The target is guanyl-specific ribonuclease St from Saccharopolyspora erythraea, an enzyme that cuts RNA after guanosine.

Target sequence: EAPCGDTSGFEQVRLADLPPEATDTYELIEKGGPYPYPEDGTVFENREGILPDCAEGYYHEYTVKTPSGDDRGARRFVVGDGGEYFYTEDHYESFRLTIVN

The site is acidic and made mostly of loops. It centres on the stretch from Pro38 to Ile50, where Arg47 sits among glutamates, and extends to Glu56, Gly57, the strand residue Glu61, and His91 to Glu93.

The binder is an antibody Fv, numbered sequentially along each chain. Starting sequences: VH: EVQLLESGGGLVQPGGSLRLSCAASGFTVSQFVMSWVRQAPGKGLEWVSSILGNRGKTYYADSVKGRFTISRDNSKNTLYLQMNSLRAEDTAVYYCARVPQENDLDPDNDVVWGQGTTVTVSS VL: QAVLTQPASLSASPGASASLTCTLRSGVNVELHWIYWYQQKPGSPPQYLLRYYSDFVKQQGSGVPSRFSGSKDASANAGILLISGLQSEDEADYYCMIWLNNRDVFGGGTKLTVL

Predicted structure:
């Protein structure tokens, strides 16, 4: 595992290149909610060790809506206390680091 | 239907070896944390070892580190526990378990336990 | 000090409620953890009951009756399993568990007797 805050091992993606729902979620997170799903803001424990190794409570997960589905879908942001936005579209199996410009 | 089926338990002398198998069906073992948990006669549950789904990193209880090896064969969808240098205190029922990502609230991705396989270490 | 502490035994009457506690040691904050609960009857493997993070973020095991529910008491730093409408078949050992430091950590278990 990379040490906490070391994002150098992640493929980067610009927020503008993600689905537009990612921007919607990003803006909700930046203003502190309210969130559409009760699961949003839940601690993500990073049990698989895919993200850099940080203290308990460092990461929180948020839903990025999939517009054609009836459920939460597989798209998420996992956001670190240091301001990192990790984007997944495969339900936490892989992440890209989101760049906001 | 999700199932876990352990095998390979038996009677072995101290210092001996056994390999436990846990055949999984209804899901892909590499997508979950898989664990071995044991229970000595009349005692509580004791975590033994885990293998992480994504990268296959392994973790061991201090009591078994250096003697036991957890592994998996993704082509056979099977989890293993190689147990070497067995001791009397390793006598227990050994369970395998599938542990989902806790943020995954899909009811199809529950914690699942196997039926257990008994290991007896005795002269 | 054990990471998770459960009372060794608890007795309750049929039809009553039982509140089973799982206390985390100082330095391990219950609010940051999912609390898993398992039931084990004699001669049987453990059975998954539920896991609980908060009232809206939780998961009930398949086929587990709604009279089993989870909660937390933050002031006591404890997870709680509530069993309402106790039935004789609820007599069993109950284990809590958390993920901590790359390990599954079990409590010592509570033997629930229904009298």
């Amino acid at each position: 595992e990379a040490p906490c805050g070391d994002t150098s091992g992640f493929e980067q993606v610009r927020l503008a290149d993600l689905p537009p729902e990612a921007t919607d979620t990003y803006e909700l997170i930046e203003k502190g909610g309210p969130y559409p799903y009760p699961e949003d803001g839940t601690v993500f424990e990073n049990r698989e060790g895919i993200l850099p190794d940080c203290a308990e409570g460092y990461y929180h997960e948020y839903t990025v809506k999939t517009p054609s589905g009836d459920d939460r879908g597989a798209r998420r942001f996992v956001v670190g206390d240091g301001g990192e936005y990790f984007y997944t579209e495969d339900h936490y199996e892989s992440f890209r680091l989101t760049i906001v410009n | 239907e999700v199932q876990l089926l352990e095998s390979g338990g038996g009677l072995v002398q101290p210092g001996g070896s056994l390999r436990l198998s846990c055949a999984a069906s209804g899901f892909t073992v590499s997508q979950f944390v898989m664990s071995w948990v044991r229970q000595a006669p009349g005692k509580g549950l004791e975590w033994v070892s885990s293998i992480l789904g994504n990268r296959g990193k392994t973790y061991y209880a201090d009591s078994v580190k250096g003697r036991f090896t957890i592994s998996r064969d993704n082509s056979k969808n099977t989890l293993y526990l190689q147990m070497n240098s067995l001791r009397a205190e390793d006598t227990a029922v050994y369970y395998c378990a599938r542990v989902p990502q806790e943020n995954d609230l899909d009811p199809d991705n529950d914690v699942v336990w196997g039926q257990g396989t008994t290991v007896t270490v005795s002269s | 000090q054990a990471v998770l502490t459960q009372p060794a035994s608890l007795s309750a009457s049929p039809g009553a409620s039982a509140s089973l506690t799982c206390t985390l040691r100082s330095g391990v904050n219950v609010e940051l953890h999912w609390i898993y609960w398992y039931q084990q009857k004699p001669g049987s493997p453990p059975q998954y009951l539920l896991r609980y993070y908060s009232d809206f973020v939780k998961q009930q095991g398949s086929g587990v009756p709604s009279r089993f529910s989870g909660s937390k008491d933050a002031s006591a730093n404890a997870g709680i399993l509530l069993i309402s409408g106790l039935q004789s078949e609820d007599e069993a050992d109950y284990y809590c568990m958390i993920w901590l430091n790359n390990r599954d950590v079990f409590g010592g278990g509570t033997k629930l007797t229904v009298l």

None of these binders has been made or assayed, and all structures and binding effects are computed. Each variant is built from the best design so far, called the working design, and compared with it.

The first variant changes light-chain Leu32 to Tyr in CDR-L1 and light-chain Trp99 to Asn in CDR-L3. The leucine lies against target Val43, Glu56 and Gly57, and the tryptophan against Arg47. The pair is predicted to leave the binder holding the target far less tightly. No reliable pose emerges, so the two effects cannot be separated, and neither mutation is kept.

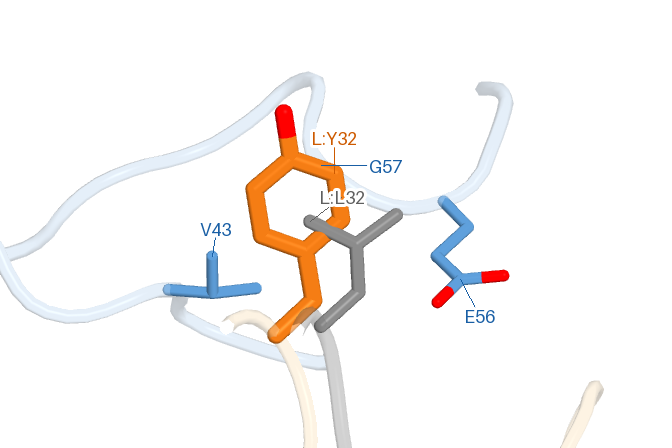
Light-chain Leu32 to Tyr, with the old side chain gray, the new one orange, and target Val43, Glu56 and Gly57 blue. In every panel, a dashed line is a polar contact in that particular model; the text counts only contacts that most of the models share.

Heavy-chain Gly53 to Ser alters a CDR-H2 residue whose backbone hydrogen-bonds to target Glu48. It yields a binder expected to grip about as firmly as the working design. Serine keeps that bond and adds its own to Glu48, but lost contacts with target Arg47 and Gly49 may offset the gain. Glycine stays.

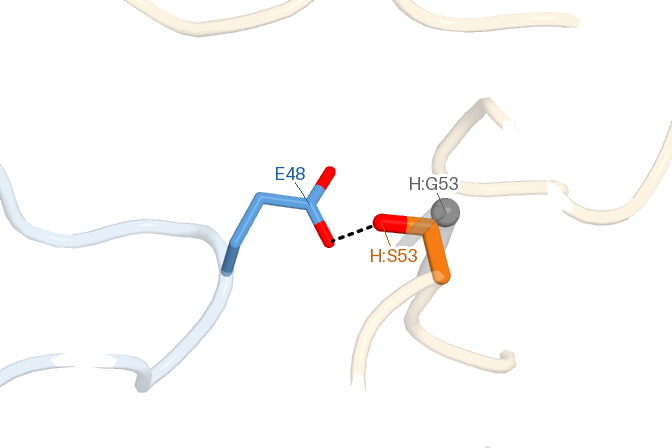
Heavy-chain Gly53 to Ser, beside target Glu48.

Heavy-chain Asn103 to His, in CDR-H3, comes with light-chain His33 to Arg. The asparagine touches target Glu61 and Tyr92, while His33 hydrogen-bonds to Glu56. With both introduced, the predicted verdict is little change. The new histidine meets target His91 and Tyr92, and the arginine forms a salt bridge with Glu56. These may be roughly even trades, and neither is adopted.

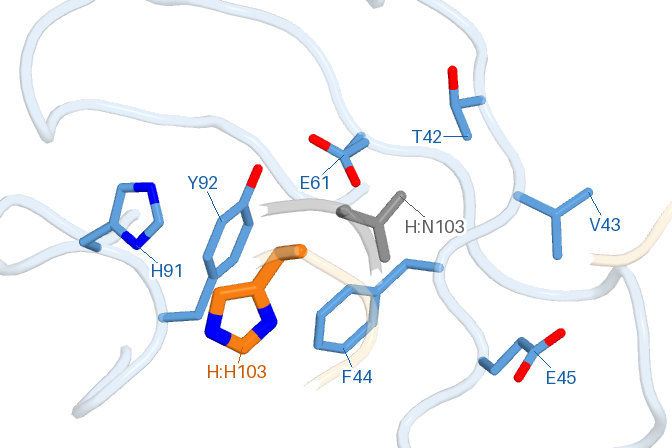
Heavy-chain Asn103 to His, with target residues including Glu61, His91 and Tyr92.

Heavy-chain Asn54 to Arg replaces a CDR-H2 residue that rests against target Glu48 and Ile50 and bonds to Glu48 through its backbone. In the model, this leaves binding much weaker, with no dependable pose. Positive charge might seem to suit an acidic site, but arginine may be too long for this spot. Asparagine stays.

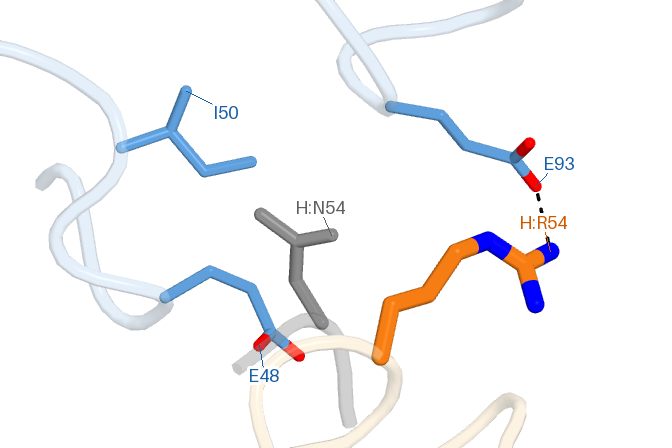
Heavy-chain Asn54 to Arg, near target Glu48, Ile50 and Glu93.

Heavy-chain Gln31 to Ser, at a CDR-H1 position with no steady target contact, accompanies light-chain Trp99 to Tyr, next to target Arg47. The resulting binder is predicted to hold about as firmly as the working design. Serine also makes no lasting contact, while tyrosine lies against target Glu45 and Arg47, suggesting that another aromatic ring can serve here. The pair is not carried forward.

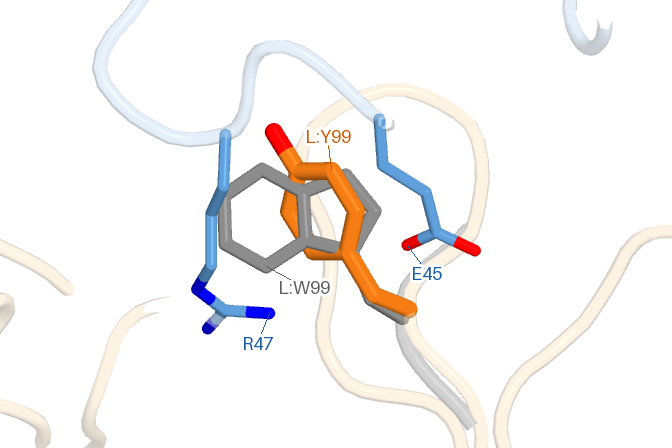
Light-chain Trp99 to Tyr, beside target Glu45 and Arg47.

Heavy-chain Asn103 to Phe, on its own, revisits the residue touching target Glu61 and Tyr92. The computed verdict is impaired binding. The ring additionally reaches target Thr42 and Phe44, but light-chain Tyr53 no longer rests on Val43, and contacts around Arg47 rearrange. Its bulk may unsettle neighbouring loops, and it is set aside.

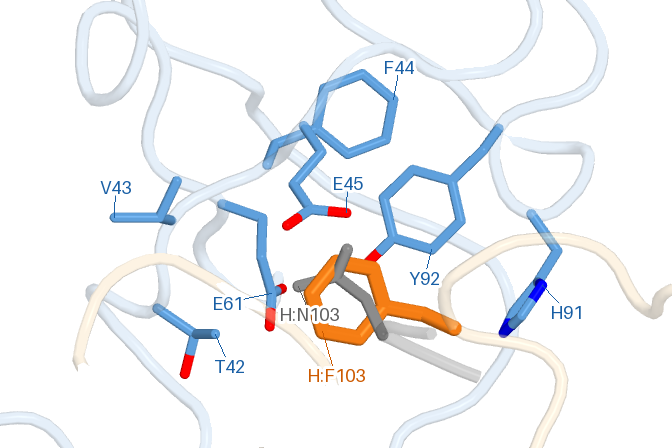
Heavy-chain Asn103 to Phe, with target Thr42 to Glu45, Glu61, His91 and Tyr92.

Heavy-chain Asn103 to Gly removes that same side chain, while light-chain Phe56 to Ser removes a CDR-L2 ring lying on target Pro38. Together they are predicted to leave the binder attached more tightly, and both enter the working design. Glycine only grazes target Glu61, Arg72, His91 and Tyr92, and serine scarcely reaches Pro38. Glycine may let CDR-H3 settle with less strain, though neither mutation can be credited alone.

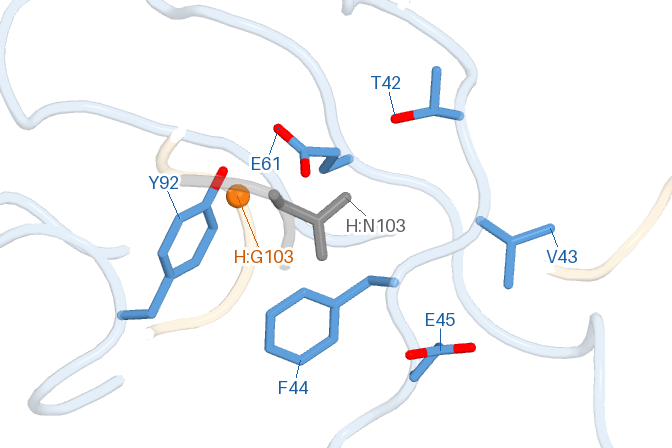
Heavy-chain Asn103 to Gly, with target Thr42 to Glu45, Glu61 and Tyr92.

Light-chain Trp99 to Asn is now made alone, where the tryptophan lies against target Glu45 and Arg47. It yields a binder with a far weaker predicted grip and no trustworthy pose. A small amide probably cannot replace the broad ring that supports these side chains. Tryptophan stays.

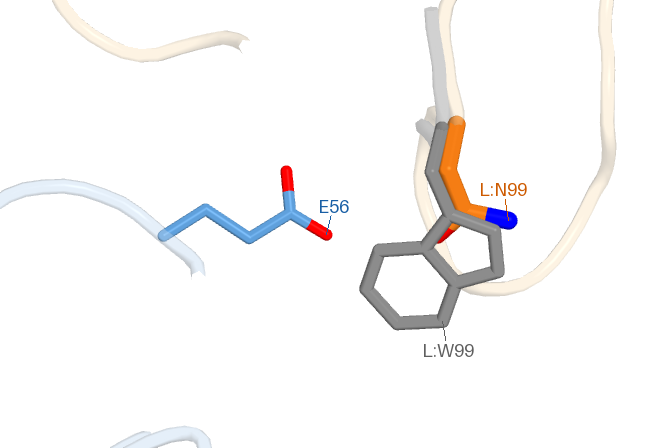
Light-chain Trp99 to Asn, with the old binder overlaid on the new pose and target Glu56 drawn.

Light-chain Leu32 to Tyr returns, paired with light-chain Asn102 to Ser in CDR-L3. The leucine touches target Val43, Glu56 and Gly57, and the asparagine has no steady partner. The predicted verdict is improved binding, and both are carried forward. Tyrosine covers the same patch, serine stays unengaged, and new hydrogen bonds join light-chain Asn29 to target Glu56 and heavy-chain Lys57 to Glu48. The ring may fill the patch better, although its effect is not isolated. The first variant's loss thus probably comes from replacing Trp99.

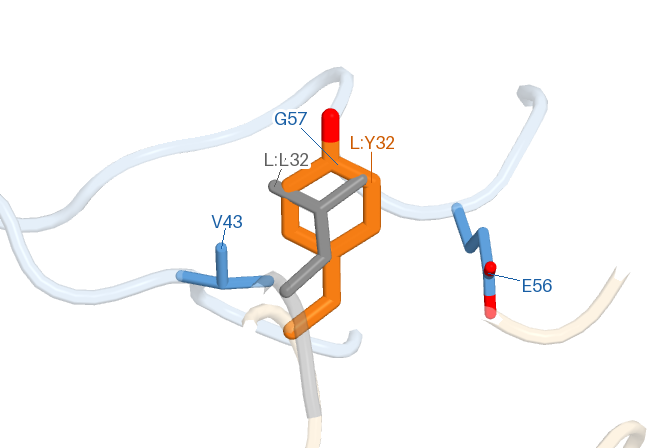
Light-chain Leu32 to Tyr, beside target Val43, Glu56 and Gly57.

Light-chain Asn29 to Tyr is combined with light-chain Trp99 to Glu. The asparagine's backbone bonds to target Glu56, and the tryptophan now spans Glu45, Asn46 and Arg47. The pair is expected to leave binding far weaker and is dropped. The pose is uncertain, but exchanging the ring for a negative charge near target Glu45 is a plausible cause.

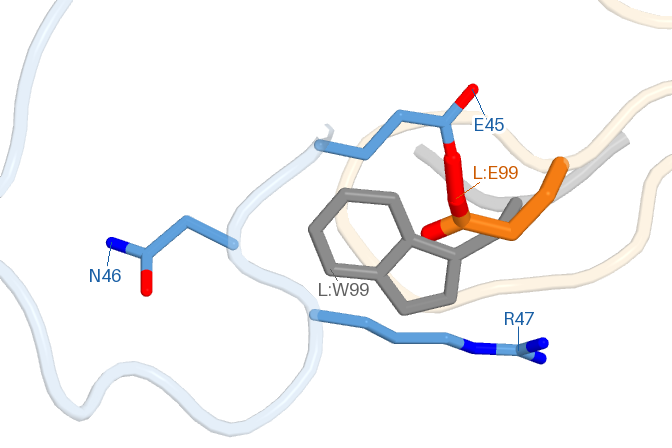
Light-chain Trp99 to Glu, near target Glu45, Asn46 and Arg47.

Heavy-chain Glu102 to Met comes with light-chain Val57 to Phe. The CDR-H3 glutamate hydrogen-bonds to the target backbone at Glu45, Asn46 and Arg47, despite Glu45's like charge. The CDR-L2 valine touches target Pro38, Glu39 and Thr42. This yields a binder modelled to hold far less firmly, without a settled pose. Methionine cannot reproduce those bonds, and phenylalanine may crowd its patch, so either could be responsible. Neither is kept.

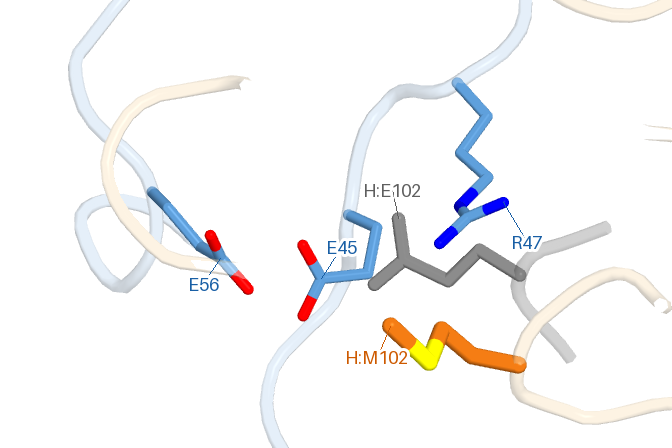
Heavy-chain Glu102 to Met, with the old binder overlaid on the new pose and target Glu45, Arg47 and Glu56 drawn.

Light-chain Tyr32 to Asp replaces the ring over target Val43, Glu56 and Gly57. The computed verdict is a large impairment. Aspartate still touches Val43 but brings its charge close to Glu56, and the bond from light-chain Asn29 disappears. Repulsion and reduced coverage probably both contribute. Tyrosine stays.

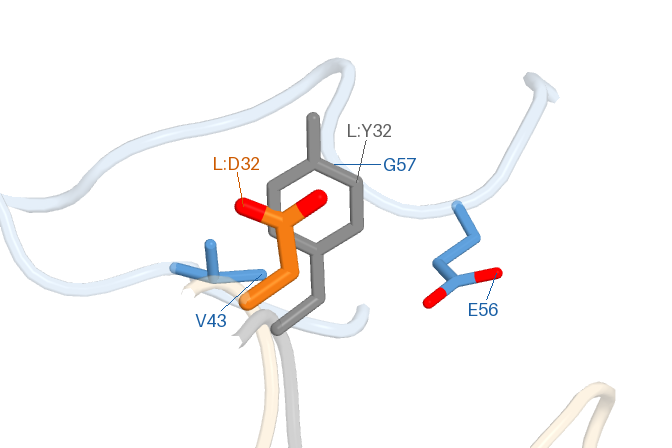
Light-chain Tyr32 to Asp, beside target Val43, Glu56 and Gly57.

Heavy-chain Gly103 to Phe is paired with light-chain His33 to Lys. The glycine skims the target around Glu61 and Tyr92, and the histidine hydrogen-bonds to Glu45 and Glu56. By prediction, the pair leaves the binder much more loosely attached, and it is discarded. No reliable pose explains the result, though it agrees with the earlier penalty for phenylalanine here. Lysine may add to the loss.

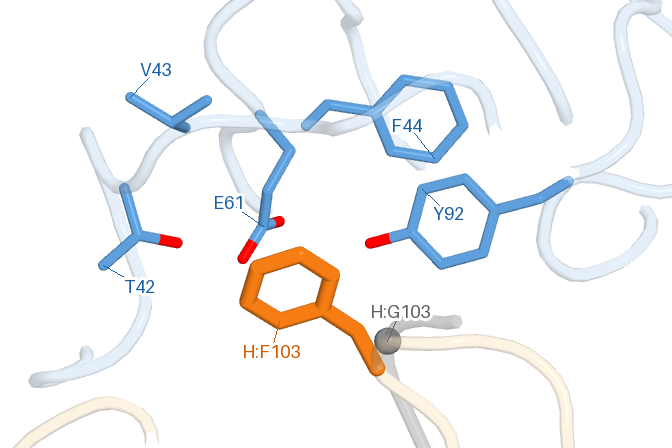
Heavy-chain Gly103 to Phe, with target Thr42 to Phe44, Glu61 and Tyr92.

Heavy-chain Arg55 to Thr, in CDR-H2, accompanies light-chain Trp99 to Tyr. The arginine rests on target Ile50, and the tryptophan on Glu45 to Arg47. The resulting binder has about the same predicted grip. Threonine hydrogen-bonds to target Glu48 and tyrosine to the Arg47 backbone, but heavy-chain Lys57 loses its links to target Glu1 and Glu48, perhaps cancelling the gains. The working design stands.

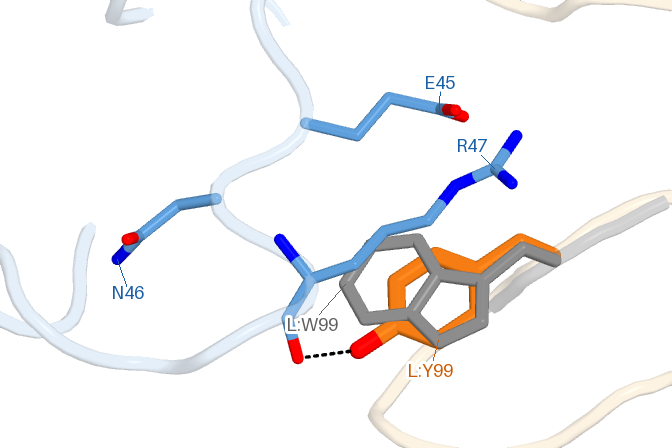
Light-chain Trp99 to Tyr, near target Glu45, Asn46 and Arg47.

Heavy-chain Leu52 to Trp comes with light-chain Tyr53 to Ser. The CDR-H2 leucine touches target Arg47 and Glu48, while the CDR-L2 tyrosine covers Thr42 and Val43 and bonds to the Val43 backbone. With both introduced, the expected verdict is severe impairment. Tryptophan keeps leucine's partners, but serine merely brushes Thr42. Losing the tyrosine is a likely cause, though the added bulk may also matter. Both are rejected.

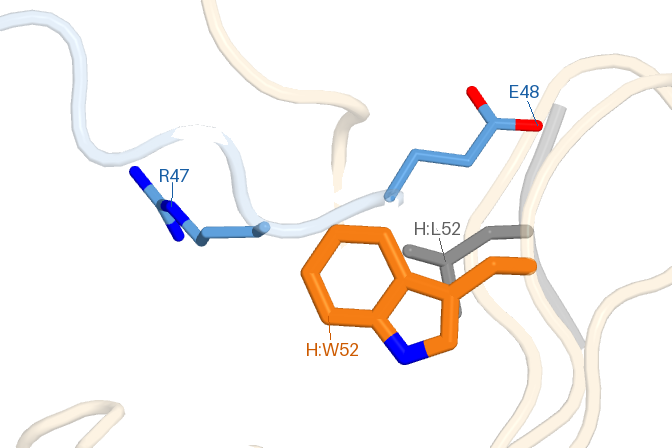
Heavy-chain Leu52 to Trp, beside target Arg47 and Glu48.

Heavy-chain Thr58 to Ile changes a CDR-H2 residue with no steady hold on the target. It is predicted to leave binding tighter and joins the working design. Isoleucine makes no lasting contact either, while heavy-chain Lys57 loses its bond to target Glu48 and light-chain Val57 leaves Pro38. The contacts do not explain the gain.

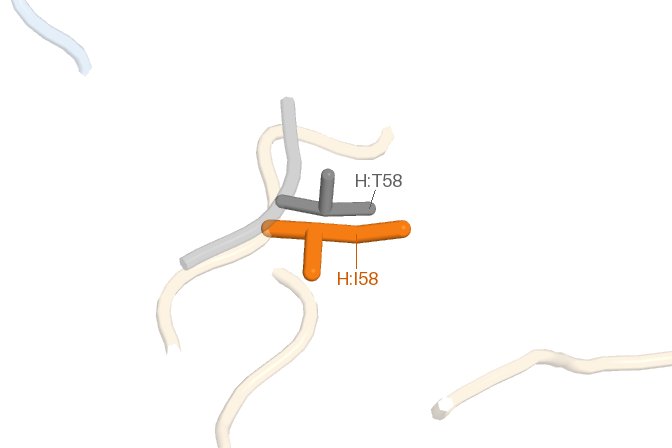
Heavy-chain Thr58 to Ile, with no target residue near enough to draw.

The best design overall carries heavy-chain Thr58 to Ile and Asn103 to Gly, with light-chain Leu32 to Tyr, Phe56 to Ser and Asn102 to Ser. It is predicted to bind far better than the start, and its interface is modelled with confidence.

Final sequences: VH: EVQLLESGGGLVQPGGSLRLSCAASGFTVSQFVMSWVRQAPGKGLEWVSSILGNRGKIYYADSVKGRFTISRDNSKNTLYLQMNSLRAEDTAVYYCARVPQEGDLDPDNDVVWGQGTTVTVSS VL: QAVLTQPASLSASPGASASLTCTLRSGVNVEYHWIYWYQQKPGSPPQYLLRYYSDSVKQQGSGVPSRFSGSKDASANAGILLISGLQSEDEADYYCMIWLNSRDVFGGGTKLTVL

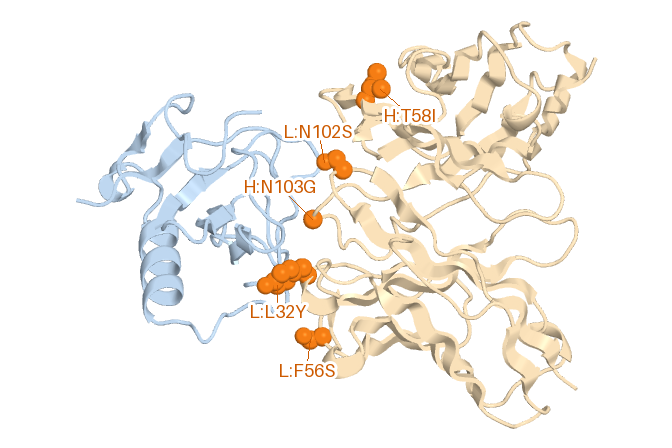
The whole final complex, with the target pale blue, the binder pale orange and side chains that differ from the start as orange spheres.

The predictions favor a binder that covers the target's central loop with aromatic rings and hydrogen-bonds to its backbone. On the light-chain side, that means Trp or Tyr at 99 against target Glu45 and Arg47, Tyr32 over Val43, Glu56 and Gly57, and probably Tyr53 on Thr42 and Val43. Light-chain His33 supplies a polar partner for target Glu45 and Glu56.

On the heavy-chain side, they favor keeping Asn54, which ends up bonded to target Glu93, between Leu52 and Arg55, which both engage Glu48. Paired mutations also support heavy-chain Glu102 as a hydrogen-bond acceptor for the target backbone from Glu45 to Arg47, with a small residue next to it at 103. Heavy-chain Ile58 is favored without any steady target contact.

The predictions argue against a small polar or acidic residue at light-chain 99, negative charge at light-chain 32, arginine at heavy-chain 54 and phenylalanine at heavy-chain 103. Although the site is acidic, no variant that adds a positive charge improves predicted binding, and fit appears to matter more than extra contacts.